# Minibinder variants against a Bacteroidota HTH hxlR-type domain-containing protein

The starting design is a 76-residue minibinder that rests three helices against its target, an HTH hxlR-type domain-containing protein from Bacteroidota.

Starting design: SEMRELIARLDRLSQRLRQRIEERGKEGAGARRDFEAAKEAFVADMAKGDIPAALRRRIRDLEEIARKHGMEDLIQ

Target: MSVYERKIPVDLTCGINIAMEVIGSKWKLCIIDLINRKVTRPKDMNETIAGINKRVLQQQLKELEISGMISKTVYAEVPLRVEYFLTEIGLSILPLLRSIEDWGNLYASLSNKDD

The predicted pose of the binder on its target:
């Protein structure tokens, strides 16, 4: 048996597993955060998120939309303007997102030699 | 389930309000201000951990906004 224990009780990990299926990539929480900060157009998201290419961004947006975390408004203009917004369940994750951000900043500070 | 019905009802009302406020432009500024403030209260309630209470309050807050700004037709 490997060092990693894989026999976690189902009841204890069901919610965590579900959450990881919904938000379990670096990009998804970053996208949610950007939409919350009013960066709502795919072009602007792509310019803001370092290292993401257009195809990856489009796939992440589609998955977030399918999971019900975001939705879009299509404005009938030439060319078409698409803007994303957080659904109610998408808004509901913001306290967790803030906690993850705070913990990430703490973790990053642990490798800083100025402590 | 009751949670799924609450979320679906909430999403419908929220999207309808958002659209109506945008359609009103300048005349919707008061409603937009109230709508944005209600989001902050909802996020704060979710942080407290009583999810059903947060969802029910969110629905009541959005319905109150609809009534206050003459959008009662959106409540269903």
């Amino acid at each position: 048996m490997s060092v990693y224990e894989r026999k976690i009780p189902v009841d204890l990990t069901c919610g965590i597993n579900i959450a990881m299926e919904v938000i379990g990539s670096k990009w998804k929480l970053c996208i949610i955060d950007l939409i919350n900060r009013k960066v709502t157009r795919p072009k602007d998201m792509n310019e803001t998120i370092a290292g993401i290419n257009k195809r990856v961004l489009q796939q992440q947006l589609k998955e977030l939309e399918i999971s019900g975390m975001i939705s879009k408004t299509v404005y009938a203009e030439v060319p078409l303007r698409v803007e994303y917004f957080l659904t109610e369940i998408g808004l509901s994750i913001l306290p967790l997102l803030r906690s993850i951000e705070d913990w990430g900043n703490l973790y990053a500070s642990l490798s800083n030699k100025d402590d | 389930s009751e949670m799924r019905e609450l979320i679906a009802r909430l999403d419908r009302l929220s999207q309808r309000l958002r659209q109506r406020i945008e359609e009103r432009g300048k005349e919707g500024a008061g409603a937009r201000r109230d709508f944005e403030a209600a989001k902050e209260a909802f996020v704060a309630d979710m942080a407290k951990g009583d999810i059903p209470a947060a969802l029910r309050r969110r629905i009541r807050d959005l319905e109150e906004i609809a009534r206050k700004h003459g959008m009662e037709d959106l409540i269903q």

Binder helix 1 runs past the target's Glu88 to its strand residues Phe85 and Tyr75. Helix 2 covers the target's helical residues Leu91, Ser92, Leu94 and Pro95, while helix 3 supplies a salt bridge to Glu88. All structures and outcomes here are computed, with no experimental confirmation. Each mutant is made from, and compared with, the baseline, meaning the best design so far.

1. Q15R replaces Gln15, a helix 1 residue with no stable target contact. For this edit, predicted binding is higher. Arg15 finds no stable partner either, so the contacts do not explain the gain. Q15R joins the baseline.

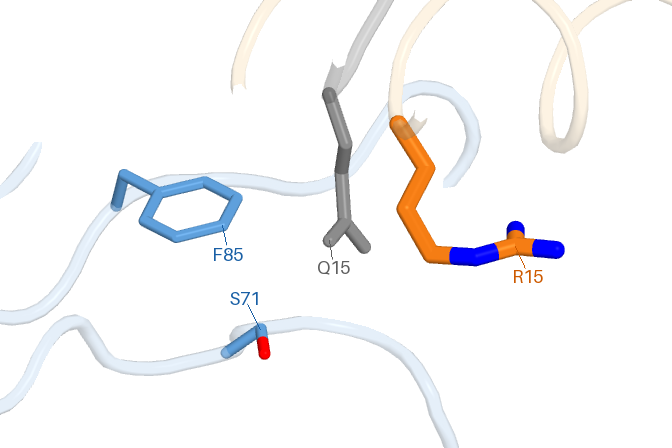
Q15R near target Ser71 and Phe85, with the old side chain gray, the new one orange and target residues blue. In every panel, a dashed line is a polar contact in that particular model; the text goes by what most predictions agree on, which may be fewer bonds.

2. I7F changes Ile7 in helix 1, which lies against target Ile89. Should this edit be made, recognition of the target is expected to stay about the same. Phe7 also meets only Ile89, suggesting that the larger ring adds little in this setting. The baseline keeps Ile7.

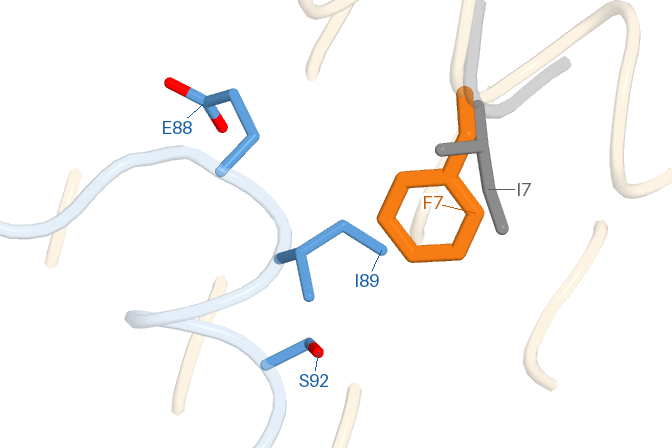
I7F beside target Glu88, Ile89 and Ser92.

3. A29P and R58H alter Ala29 in helix 2, which has no lasting target contact, and Arg58 in helix 3, which forms the salt bridge to target Glu88. Adding both should make predicted binding much weaker. The binder can no longer be placed reliably on the target. A lost charge pair or a helix strained by proline could be responsible, and neither edit is kept.

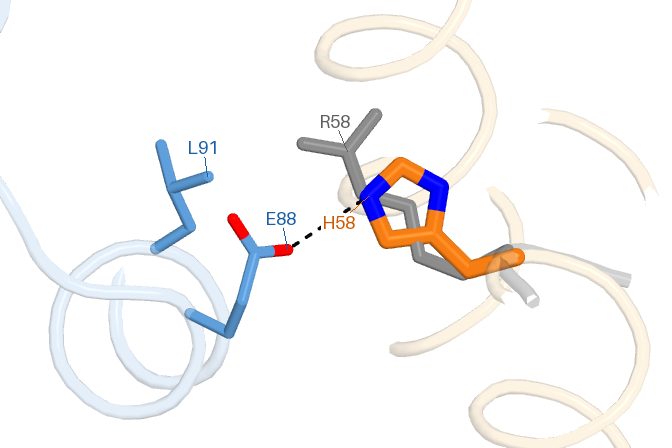
R58H with target Glu88 and Leu91.

4. R58H alone replaces the arginine paired with target Glu88. Introducing it is predicted to lower binding sharply. Placement is again uncertain, so the proline is not needed for the loss. Histidine, shorter and mostly neutral, is probably a poor substitute opposite a carboxylate. Arg58 stays.

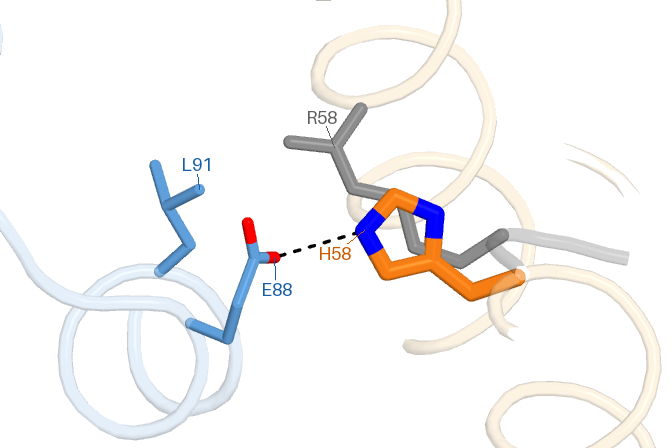
R58H near Glu88 and Leu91 of the target.

5. D11P and E22R both fall in helix 1, where Asp11 grazes target Thr87 and Glu88, and Glu22 leans on target Tyr75. In silico, affinity declines steeply relative to the baseline. No dependable bound arrangement emerges. Proline lacks the backbone amide hydrogen that a helix uses and is a plausible cause, but the two effects are not separated. Both edits are dropped.

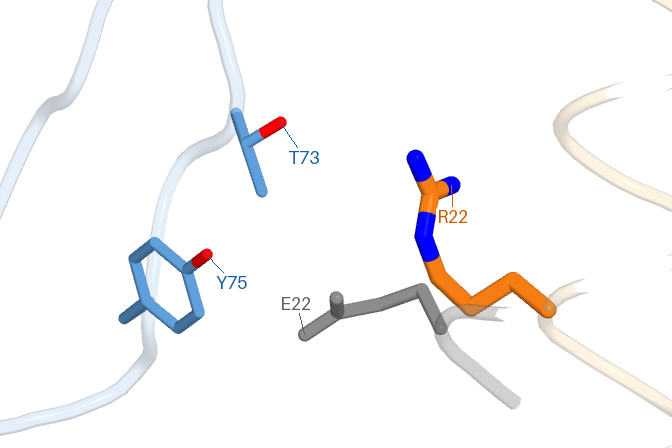
E22R with target Thr73 and Tyr75.

6. R18F swaps out Arg18 in helix 1, which rests on target Phe85. The edit impairs modelled binding. Phe18 holds no steady contact, and the binder also loses its Glu22 contact with target Tyr75 and its Glu36 salt bridge to target Lys38, although Asp11 now engages target Glu88. A long, flexible cation may lie against the Phe85 ring in a way that phenylalanine cannot. Arg18 stays.

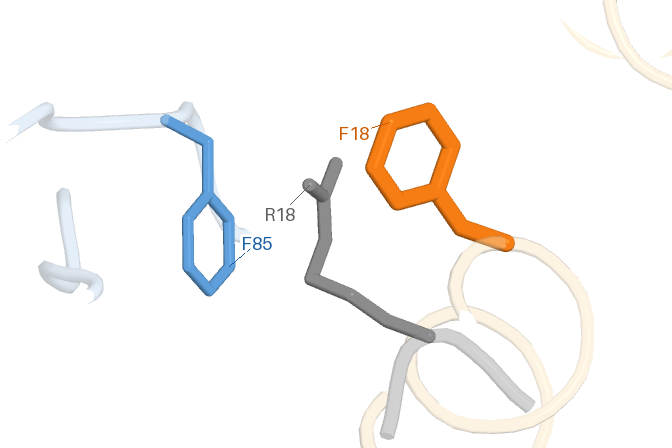
R18F beside target Phe85.

7. E22I replaces the binder's Glu22, which lies against target Tyr75. For this edit, computed binding is higher. Ile22 settles on target Thr73, and binder Arg15 gains a hydrogen bond to target Ser71. A branched nonpolar side chain probably suits this strand surface better than a charge that is costly to shield from water. E22I is carried forward.

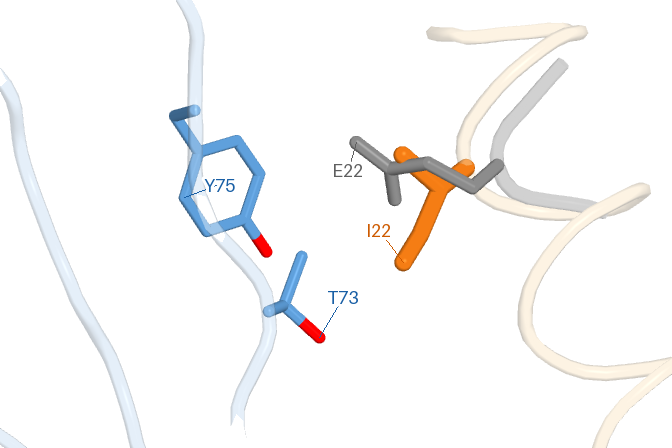
E22I with target Thr73 and Tyr75.

8. I22M and E36D change Ile22, which touches target Thr73, and Glu36 in helix 2, which pairs with target Lys38. Should both be made, recognition is expected to deteriorate. Met22 reaches both Thr73 and Tyr75 of the target, while Asp36 loses the salt bridge. Aspartate may be too short to span the gap, though methionine could share the blame. The baseline is unchanged.

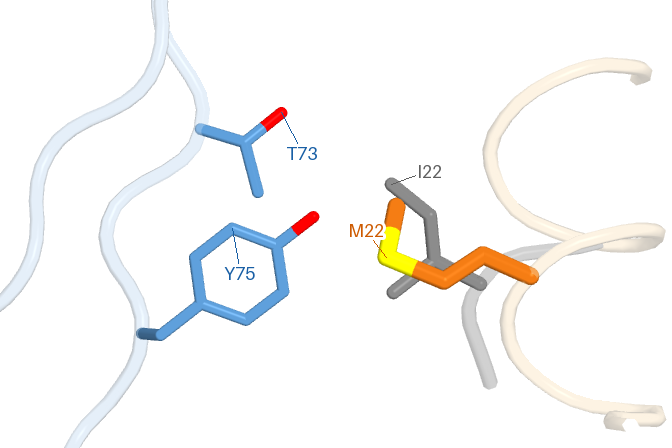
I22M with target Thr73 and Tyr75.

9. I7F and L10A sit one turn apart in helix 1, where Ile7 only brushes target Ile89 and Leu10 lies on target Glu88. Adding the pair should make modelled binding tighter. Phe7 now spreads across target Glu88, Ile89 and Ser92, and Ala10 still touches Glu88. Binder Asp11 and Ile22 pick up target Glu88 and Tyr75 respectively, while binder Phe42 leaves Ser92. Since I7F alone makes little difference in mutant 2, the smaller neighbour may give the ring room, but A10L and L10A are never tested alone. Both edits enter the baseline.

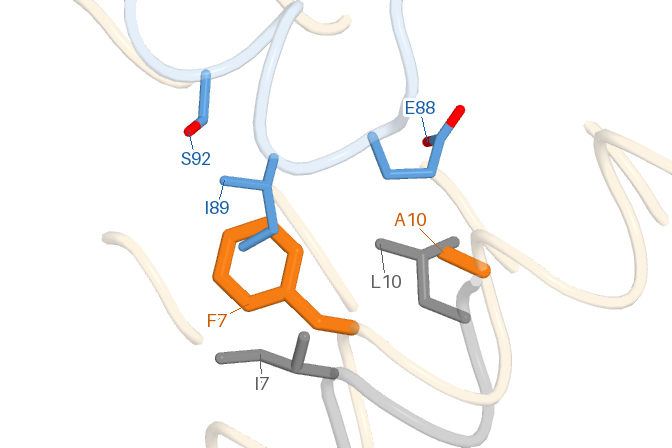
I7F and L10A with target Glu88, Ile89 and Ser92.

10. F7V removes the binder ring that covers target Glu88, Ile89 and Ser92. Introducing it is predicted to lower binding greatly. Val7 makes no lasting contact, probably because it is too short to reach the target helix. Phe7 is retained.

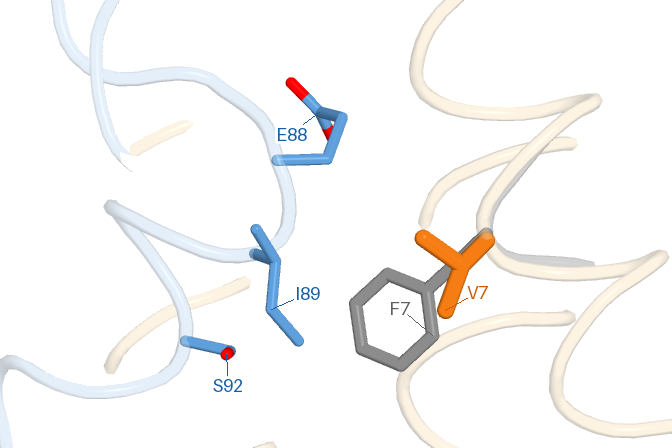
F7V with target Glu88, Ile89 and Ser92.

11. A10L and E36P alter Ala10, which touches target Glu88, and Glu36, the partner of target Lys38. In silico, affinity falls far below the baseline. Leu10 still meets Glu88, but Pro36 has no partner. Binder Phe7 and Asp11 lose Glu88 and Ile22 loses target Tyr75, while binder Lys39 and Phe42 gain target Asn36 and Ser92 respectively. Crowding of Phe7, the missing salt bridge and a distorted helix 2 could all contribute. Neither edit is kept.

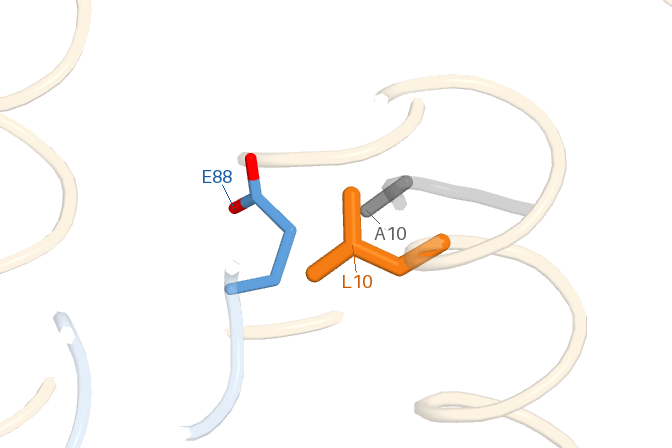
A10L beside target Glu88.

12. R56E reverses the charge of Arg56, a helix 3 residue without a steady target contact. The edit hardly moves predicted binding. Glu56 also stays clear of the target, which probably explains the tolerance. The baseline keeps Arg56.

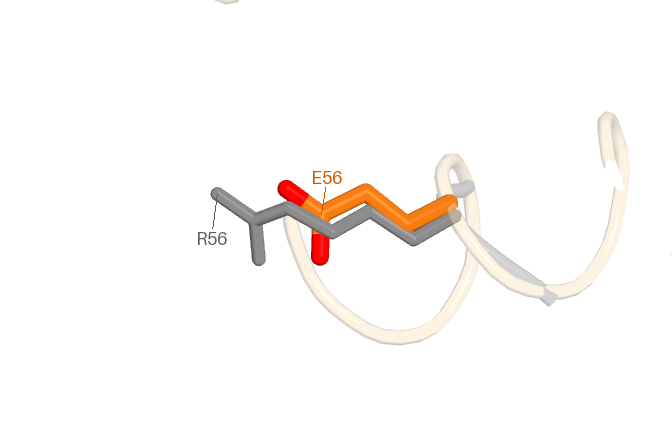
R56E, with no target residue close enough to be drawn.

13. I22E and R58H replace Ile22, now resting on target Tyr75, and Arg58, paired with target Glu88. For this mutant, predicted binding is lower. Glu22 still touches Tyr75, and His58 lies against Glu88 with a hydrogen bond in place of the salt bridge. Binder Ala10, Asp11 and Ser14 lose their packing against Glu88, and the Asp11 charge sits close to it. A looser hold on this glutamate may matter, as may the return of a charge at position 22. Both edits are set aside.

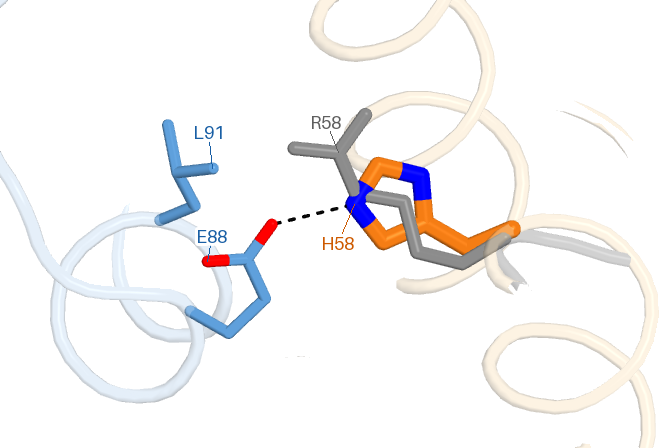
R58H alongside target Glu88 and Leu91.

14. I22K puts lysine in place of the isoleucine on target Tyr75. Should it be made, recognition is expected to worsen. Lys22 keeps that contact, binder Arg15 reaches target Phe85, and binder Asp11 sits near the like charge of target Glu88. With both glutamate and lysine trailing isoleucine, the site seems to favor nonpolar packing over either charge. Ile22 stays.

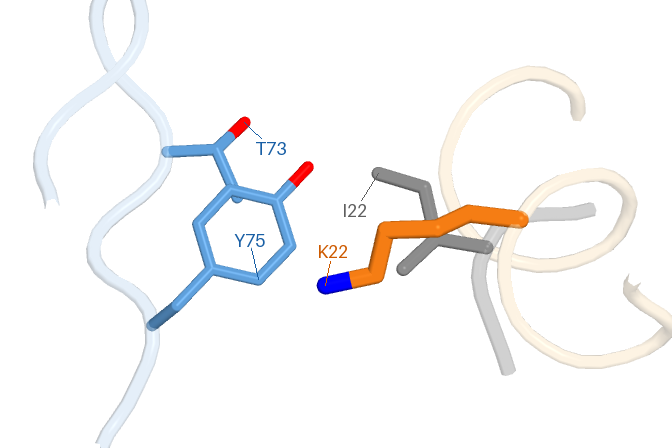
I22K with target Thr73 and Tyr75.

15. R18F, applied to the present baseline, replaces the arginine lying on target Phe85. Adding it should make computed binding far weaker. Phe18 again has no stable partner. Binder Arg15 now touches Phe85, while at target Glu88 the binder loses Ser14 packing and brings its Asp11 charge close. Arg15 apparently cannot stand in for Arg18, and the edit is dropped.

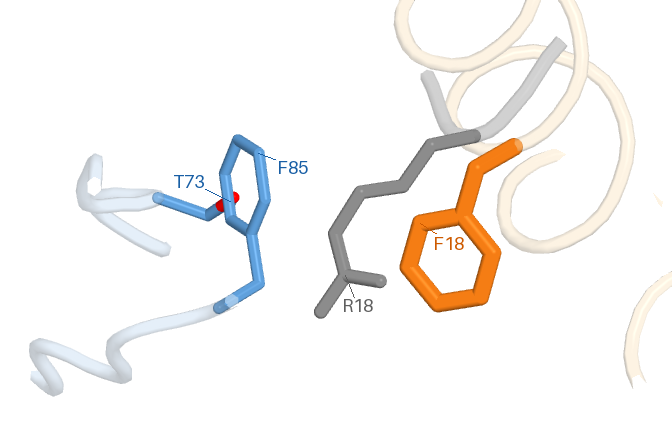
R18F with target Thr73 and Phe85.

16. D11L replaces the binder's Asp11, which lies against target Glu88. Introducing it is predicted to lower binding severely. Leu11 touches target Thr87 and has a backbone hydrogen bond with Glu88, and binder Phe42 gains packing against Glu88 as Ser14 loses it. Removing one acid from beside another might seem helpful, but a bulky nonpolar group may fit poorly in this polar spot. Asp11 stays.

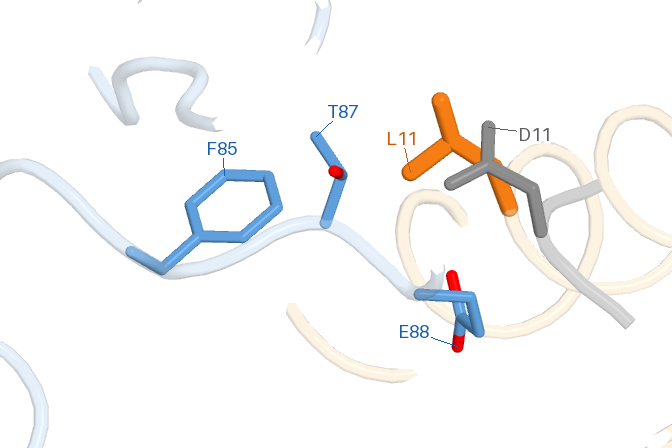
D11L with target Phe85, Thr87 and Glu88.

17. D11Q exchanges the same aspartate, resting on target Glu88, for a longer, neutral side chain. In silico, affinity declines relative to the baseline. Gln11 touches target Thr87 and Glu88 and hydrogen bonds to the Glu88 backbone, so the contacts alone do not explain the loss. Together with D11L, the result suggests a preference for a short polar residue. The edit is not kept.

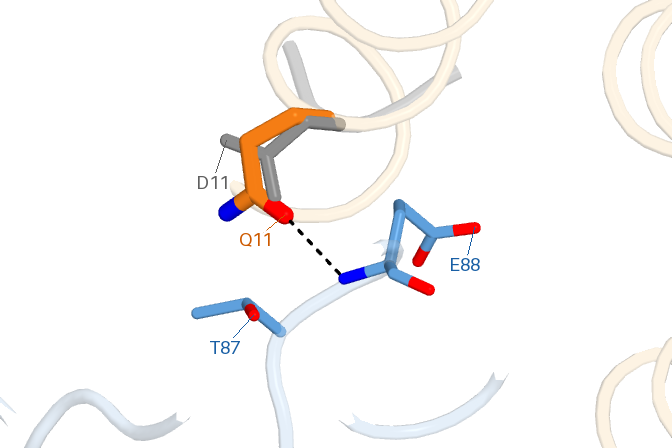
D11Q with target Thr87 and Glu88.

The best design overall is mutant 9, which carries I7F, L10A, Q15R and E22I. It is predicted to bind far better than the starting design, and its interface is modelled with confidence.

Final design: SEMRELFARADRLSRRLRQRIIERGKEGAGARRDFEAAKEAFVADMAKGDIPAALRRRIRDLEEIARKHGMEDLIQ

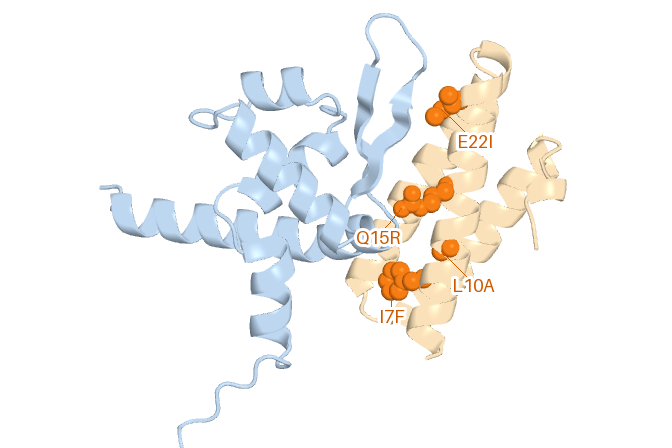
The whole final complex, with the target pale blue, the binder pale orange and side chains that differ from the start as orange spheres.

The predictions favor a binder that surrounds target Glu88, with Arg58 supplying a long cation, Ser14 a hydrogen bond, and aromatic Phe7 packing beside a small Ala10. Aspartate is the best residue tried at binder position 11, despite its charge. Along the target's strands, they favor binder Arg18 on Phe85, nonpolar Ile22 by Thr73 and Tyr75, and Arg15 within reach of Ser71. On helix 2, binder Glu36 pairs with target Lys38, though its contribution is never isolated. Binder Phe42, Val43, Met46 and Ala47 give nonpolar cover to the target helix from Leu91 to Pro95, with no alternatives tested.

The predictions disfavor histidine at binder position 58, phenylalanine at 18, valine at 7, leucine or glutamine at 11, and a charge at 22. Proline within the helices also looks best avoided, although it appears only alongside other edits.